Reading a minibinder interface, change by change

The target was a winged helix-turn-helix DNA-binding protein from Herbiconiux, or possibly one domain of it: MTPELLALPAVQRALLSRSQRELADLHLRRDILRLDDEGLSQRTIAELVGLSQPEVSRRLKRRRLASFEESPREIILHRAVGDCTSEQMMQRLLAMRMTSSPPSADAAHDGAVSSSGNAAQLGQAFLDGLLTEKEYDQLRGQVKTVATGHS

The starting design was an 84-residue minibinder: MPSVSFLDALRAARAVLSPEEWIEFRFSLPGDEFYEELQQDMANYIYNGGELEEYLDEDDVEEYGPVLRRFAPRIRPELRRVFR

Backbone model:
């Protein structure tokens, strides 16, 4: 995304709209998971949330325990939609790095590659235009992204 | 054993696709943590090639196949060049 495009008011509004939709979809998926845990049928869930039954089924196949915990992308989306300030976002992201499990060989054993965690979400958010270059540089300067290997 | 990541694939895509194609590619694919395993499967398809059905289940092939099949051949050479 070029800086000239980012300056256009219509582009800014479209990016806001996409961020609002993505955040709502994230919360809706958590709601679908909670409704399934309560014992509702997939058909009933689909009616309640306004999706097709196959769409509900697909979301349930992708279940993760970590899906209920706040993620770096969720924090960034909250800033993008105006739920928090840039300073609040950065405080939360920096605090999250200090409390995150370090990458390790154990992550490789679990099939969860450390590059798929917080550092990968920060990089994707930067490529998506959700973080400024200054913000991304600050966040990755405190995350060990330079490597002993890129796996 | 190191493996290609979805972030690697996105960087390669950003390098070879036009701005309009980048928007279509990136925003047709999942963006959040619910999809990290799916994103890894997509990265493996982009990197290795072959039949998409070997990487994704039938529903995901139906949903993401058009964008992956269209753009992966253009992304793959760059991804292989950078990730080697």
């Amino acid at each position: 995304m070029t800086p000239e495009l980012l300056a256009l008011p219509a582009v800014q509004r479209a990016l806001l709209s996409r961020s609002q939709r993505e955040l709502a979809d994230l919360h809706l998926r958590r709601d679908i998971l909670r409704l399934d845990d309560e014992g509702l049928s997939q058909r009933t869930i689909a009616e309640l949330v306004g999706l097709s039954q196959p769409e509900v089924s697909r979301r349930l196949k992708r279940r993760r325990l970590a899906s209920f915990e706040e993620s770096p992308r969720e924090i960034i989306l909250h800033r993008a939609v105006g739920d928090c300030t840039s300073e609040q976002m950065m405080q939360r992201l920096l605090a999250m790095r200090m409390t995150s499990s370090p990458p390790s060989a154990d992550a490789a054993h679990d099939g969860a590659v450390s590059s798929s965690g917080n550092a990968a979400q920060l990089g994707q958010a930067f490529l998506d235009g959700l973080l400024t270059e200054k913000e991304y540089d600050q966040l990755r300067g405190q995350v060990k992204t330079v490597a002993t290997g890129h796996s | 054993m190191p493996s290609v990541s979805f972030l690697d694939a996105l960087r390669a895509a950003r390098a070879v696709l036009s701005p309009e194609e980048w928007i279509e590619f990136r925003f047709s694919l999942p963006g959040d943590e619910f999809y990290e395993e799916l994103q890894q499967d997509m990265a493996n398809y982009i990197y290795n090639g072959g039949e998409l059905e070997e990487y994704l289940d039938e529903d995901d092939v139906e949903e993401y196949g058009p964008v992956l099949r269209r753009f992966a051949p253009r992304i793959r050479p760059e991804l292989r060049r950078v990730f080697r």

The site had two faces. The binder's first two helices lay against target Gly123, Gln124, Leu127 and Asp128, while the loop and helices that followed met an arginine-rich stretch, including target Arg29, Arg58 and Arg62. Nothing was measured in a lab; every structure and outcome was a computed prediction. Each variant was built on, and compared with, the best design so far, called the reference. All changes were in the binder.

F27W/V82L ranked higher than the start and became the reference. In helix 2, Phe27 had rested against target Arg18 and Asp128; the broader tryptophan kept Arg18 and reached Leu15 instead, while binder Ile23 picked up target Met1. Leu82 stayed off the interface, making the larger ring the likelier, though unproven, cause.

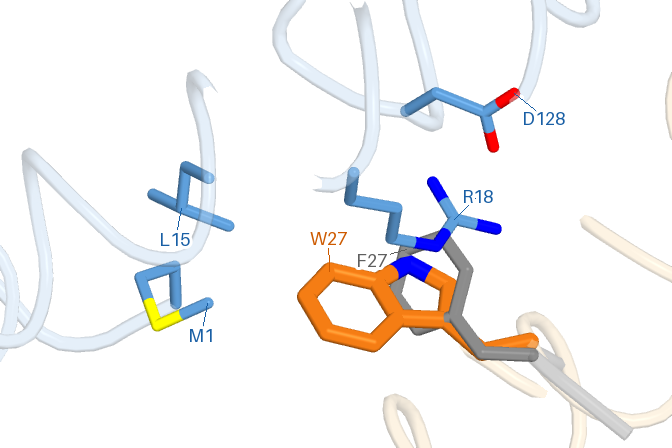
F27W near target Leu15, Arg18 and Asp128, with the old side chain gray, the new one orange and target residues blue. Only one of the repeated predictions is pictured each time, with dashes for its possible hydrogen bonds; the description keeps to bonds found in a majority of the models.

D32E/D57Y was predicted to bind more weakly. In the loop after helix 2, the longer Glu32 kept the salt bridge to target Arg29 but lay against Glu22, another acid. Tyr57 gave up the bridge Asp57 had made to target Lys61. Either could have been costly.

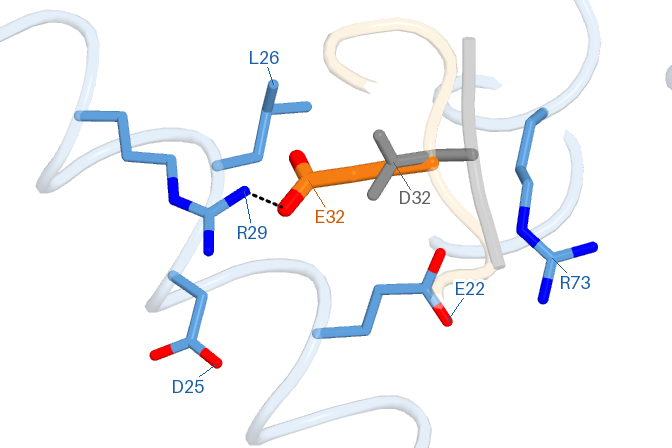
D32E with target Glu22 and Arg29.

D8Y/L38F ranked far lower. Tyr8 in helix 1 only grazed target Asp110 and Gly111, and Phe38 in helix 3 lost leucine's light contact with Arg62. The binder settled differently, breaking its links to target Arg73 and Arg58. Neither ring found a real partner.

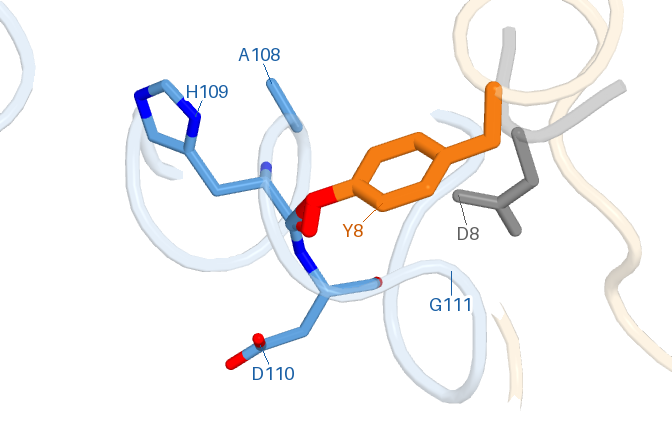
D8Y with target Asp110 and Gly111.

S5L/W27Q was a much poorer predicted binder, and could not be placed reliably on the target. Ser5 had made no lasting contact, so suspicion fell on losing the tryptophan surface that had covered target Leu15 and Arg18.

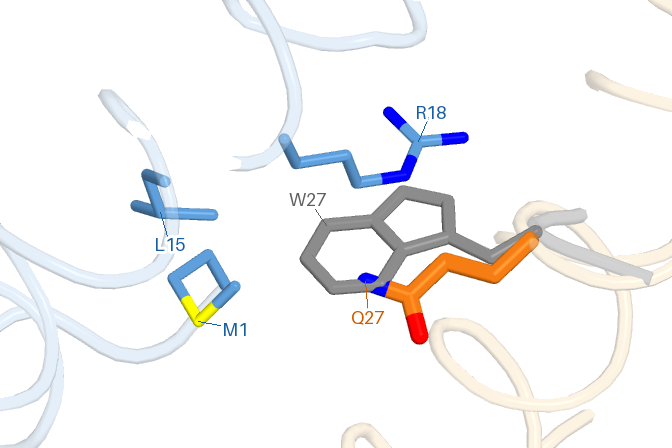
W27Q laid onto the earlier design's pose, near target Leu15 and Arg18.

With W27E/F34S, predicted binding was far weaker. Glu27 formed a salt bridge with target Arg18, and Ser34 hydrogen-bonded to Arg29 and the Leu65 backbone. But both rings were gone, including the one against target Leu26, and the binder moved. Polar bonds apparently could not replace that packing.

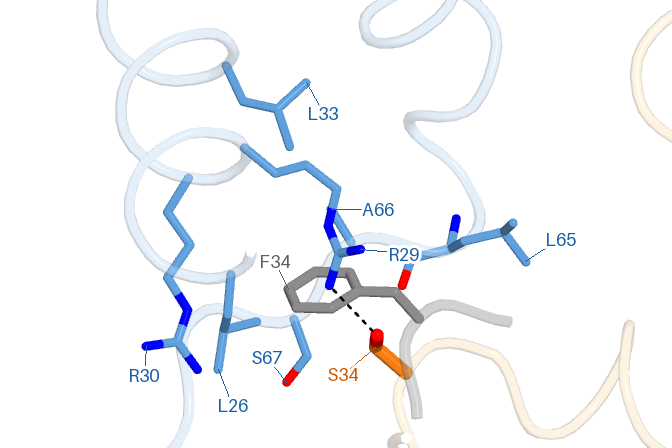
F34S among target Leu26, Arg29 and Leu65.

G31K/F34Y was predicted to bind more tightly and was carried forward as the reference. Tyr34 kept phenylalanine's contacts with target Leu26 and Arg29, added Leu33 and Ala66, and hydrogen-bonded to Arg30 and the Ser67 backbone. A ring with a polar tip seemed well suited to this mixed pocket. Lys31 traded glycine's backbone bond to target Arg73 for packing against Arg73 and Glu22, despite the like charge of Arg18 nearby. The two contributions could not be separated.

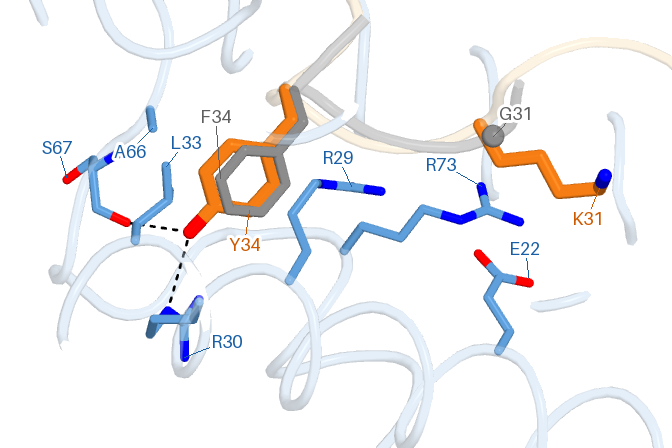
F34Y and G31K with target Glu22, Arg30, Ser67 and Arg73.

Y34R/L38V fell far down the ranking. Arg34 lost the tyrosine's hydrogen bonds and its hold on target Leu26 and Leu33, and put a positive charge beside Arg29, probably an unwelcome one. The shorter Val38 no longer reached target Arg62.

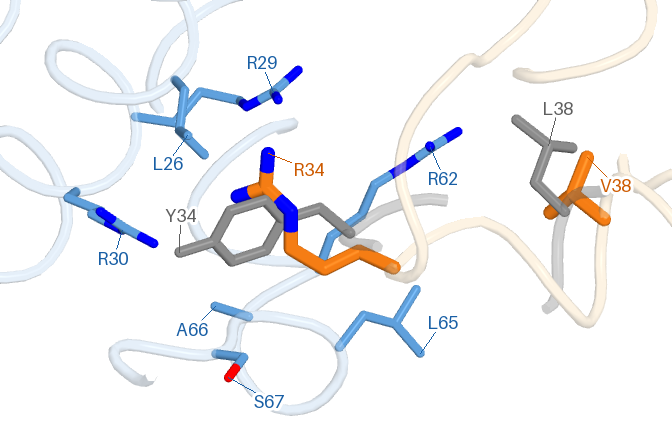
Y34R and L38V with target Leu26, Arg29 and Arg62.

L7V/D60Y ranked lower. Leu7 had spanned target Gly123, Gln124 and Leu127; valine touched only Ala120 and Gly123, and binder Arg11 lost its hydrogen bond to target Tyr136. In helix 4, Tyr60 still met target Arg62 but sacrificed aspartate's salt bridges to it and Arg58. Both faces thus gave something up.

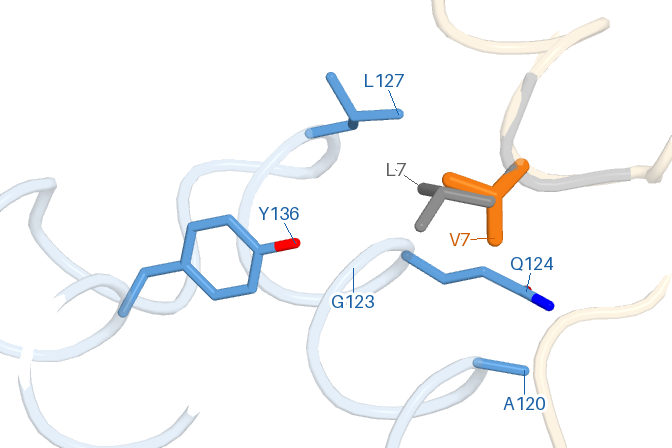
L7V with target Ala120, Gly123, Gln124 and Leu127.

F6D/Y35M was predicted to bind much more weakly. Asp6 replaced a ring's packing against target Gln124 with a hydrogen bond. Met35 abandoned target Arg29, which tyrosine had both leaned on and hydrogen-bonded to, for Arg62. The binder repositioned, shedding contacts with target Leu26 and Leu127.

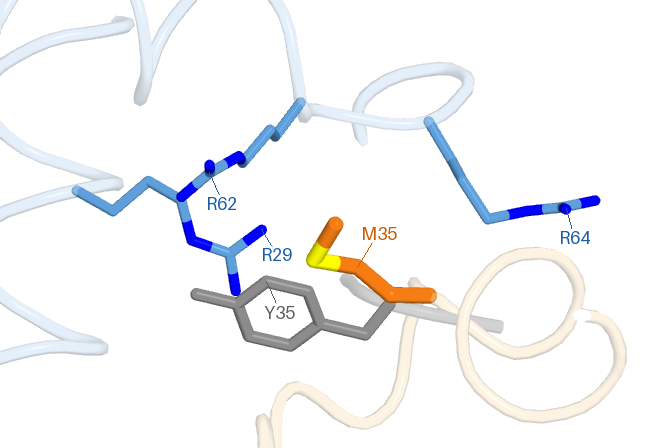
Y35M with target Arg29 and Arg62.

R26K/E37I ranked far lower, with no dependable bound arrangement. Arg26 in helix 2 had made a salt bridge to target Asp128 and a hydrogen bond to Gln124, while Glu37 had no lasting partner. Lysine kept the charge but perhaps could not serve both residues as arginine's branched tip had, though the isoleucine could also have been responsible.

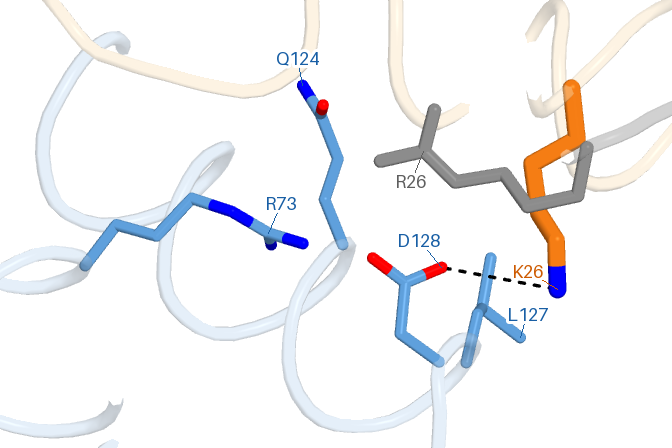
R26K with target Gln124 and Asp128.

R26S/K31R made a poorer predicted binder. Ser26 merely brushed target Arg18, and in a rearranged complex Arg31 took over the bridge to Asp128 and touched Gln124. That substitution may have softened the loss, but it placed Arg31 close to the like charges of target Arg18 and Arg73.

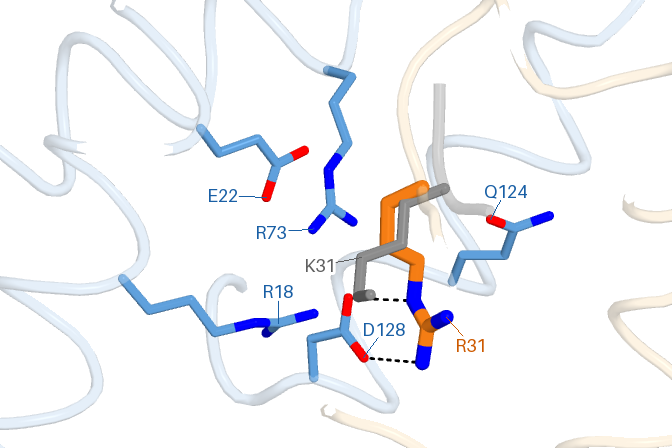
K31R with target Arg18, Arg73, Gln124 and Asp128.

Y35D/E63R ranked higher and became the new reference. Asp35 exchanged tyrosine's contacts with target Arg29 for a salt bridge, joining Asp32 at that positive charge, and binder Glu37 came to rest against target Arg64. Arg63 in helix 4 gave up a bridge to target Arg58 and lay against it despite their like charges. The aspartate was easier to rationalize, but neither change was tested alone.

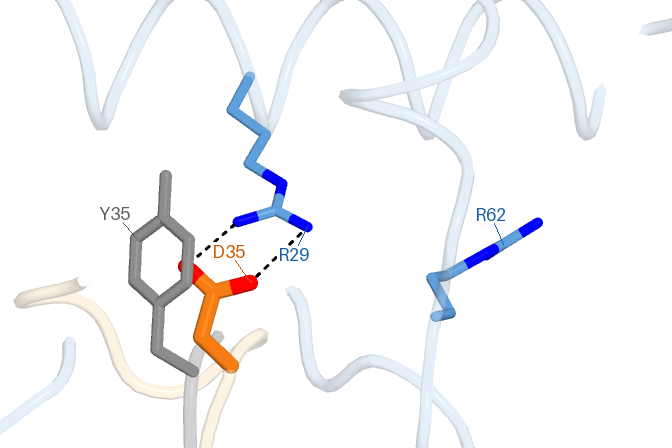
Y35D with target Arg29 and Arg62.

For E37W/L38D, the prediction was weaker binding. Glu37 had bridged to target Arg64 and lain along Arg63; tryptophan turned to Arg62 instead. Asp38 gained bridges to target Arg58 and Arg62, but the binder shifted and its Asp60 let go of target Lys61. New ion pairs apparently did not make up for those displaced.

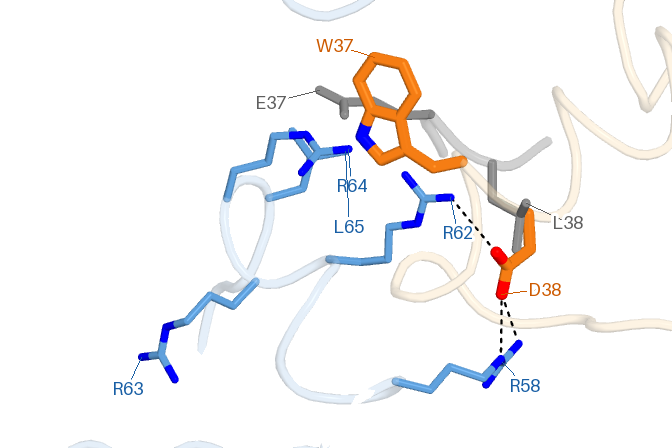
E37W and L38D with target Arg58, Arg62, Arg63 and Arg64.

D8G/R63H ranked about level, so the reference stayed. Position 8 had no steady partner before or after, and His63 lay against target Arg58 as arginine had. Easing the like-charge pairing brought no evident net benefit, suggesting some tolerance here.

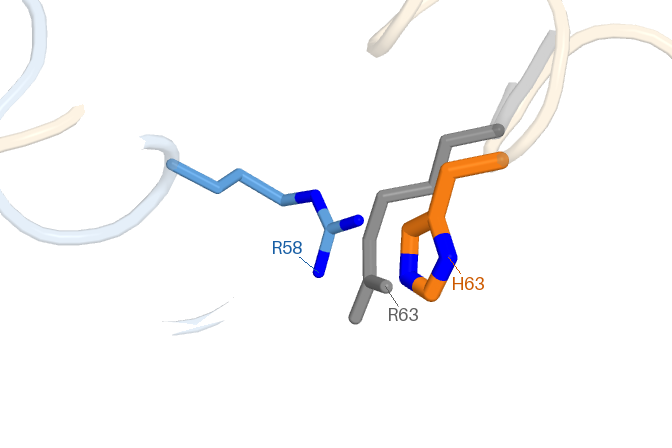
R63H beside target Arg58.

E36S/Y64V was a poorer predicted binder. Ser36 in helix 3 lost glutamate's salt bridge to target Arg64, and Val64 lost tyrosine's faint contact with target Arg58. Binder Glu37 and Asp60 also loosened their hold on the basic loop, consistent with these acids working together.

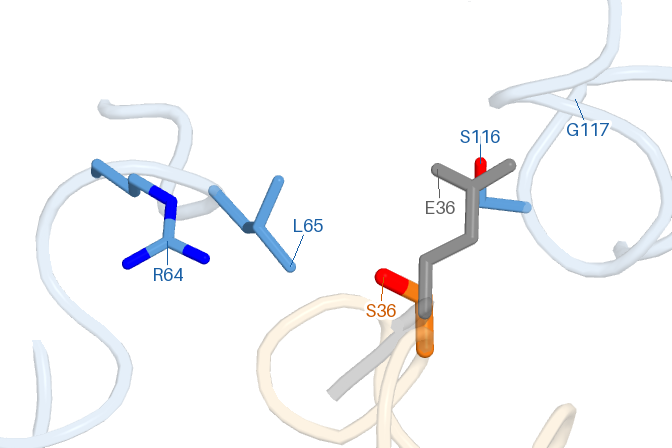
E36S with target Arg64 and Leu65.

L7G/L38M ranked far lower. Without a side chain, position 7 only skimmed target Leu127, and binder Arg11 again lost Tyr136. Met38 gained contact with target Arg62, to no avail. Glycine probably left a gap and may also have loosened helix 1.

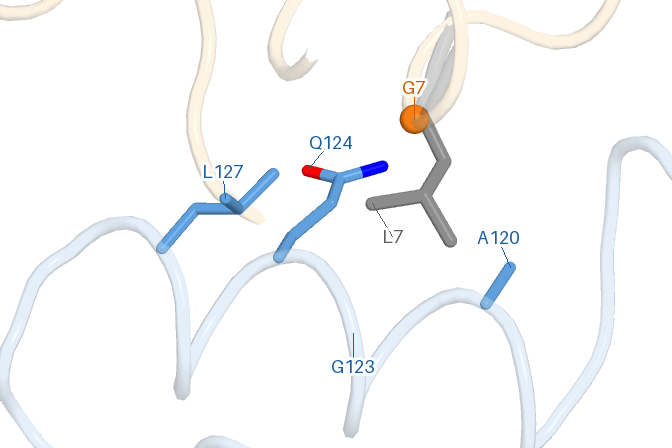
L7G with target Gly123, Gln124 and Leu127.

W27F/R63E, which restored two starting residues, was predicted to bind more weakly. Phe27 still lay against target Arg18, and Glu63 regained its bridge to Arg58, so the direct contacts did not explain the drop. Elsewhere, binder Glu37 lost its packing against target Arg64 and Asp60 its bridge to Lys61.

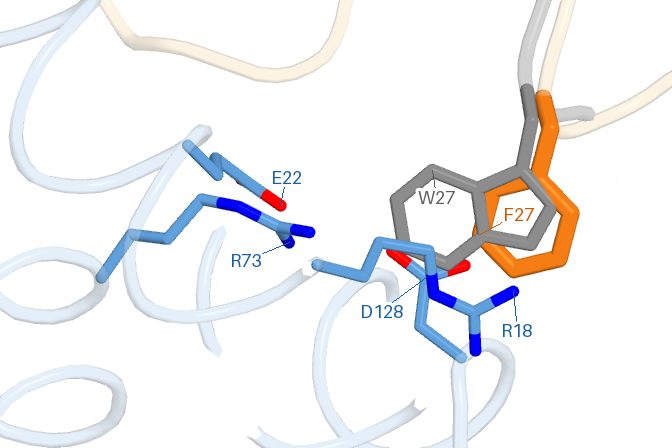
W27F with target Arg18.

The best design overall carried F27W/G31K/F34Y/Y35D/E63R/V82L. It ranked far higher than the start, with a confidently modelled interface: MPSVSFLDALRAARAVLSPEEWIEFRWSLPKDEYDEELQQDMANYIYNGGELEEYLDEDDVERYGPVLRRFAPRIRPELRRLFR

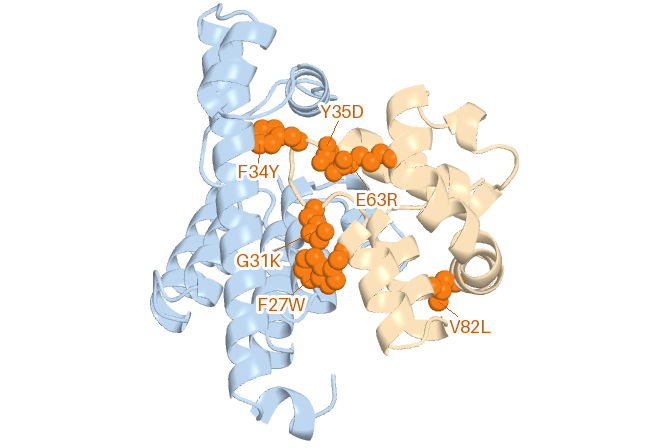
The whole final complex, with the target pale blue, the binder pale orange and side chains differing from the start as orange spheres.

Because changes came in pairs, the lessons for single positions remained inferences. On one face, the predictions favored a full-sized hydrophobic residue, binder Leu7, against target Gly123, Gln124 and Leu127, with Phe6 alongside and Arg26 engaging Gln124 and Asp128. They favored a large ring, Trp27, against target Arg18, and Tyr34 combining packing and hydrogen bonds among target Leu26, Arg30, Leu33 and Ser67, with Lys31 close by in the same loop.

On the basic face, the predictions favored acids at binder positions 32 and 35 for target Arg29, at 36 and 37 for Arg64, and at 57 and 60 for Lys61. Binder position 63 accepted arginine or histidine. The things to avoid were shrinking Leu7, replacing Arg26, stripping the rings from positions 27 and 34, and trading established acids for bulky residues. An extra salt bridge was no guarantee of tighter predicted binding, especially when it came at the expense of packing.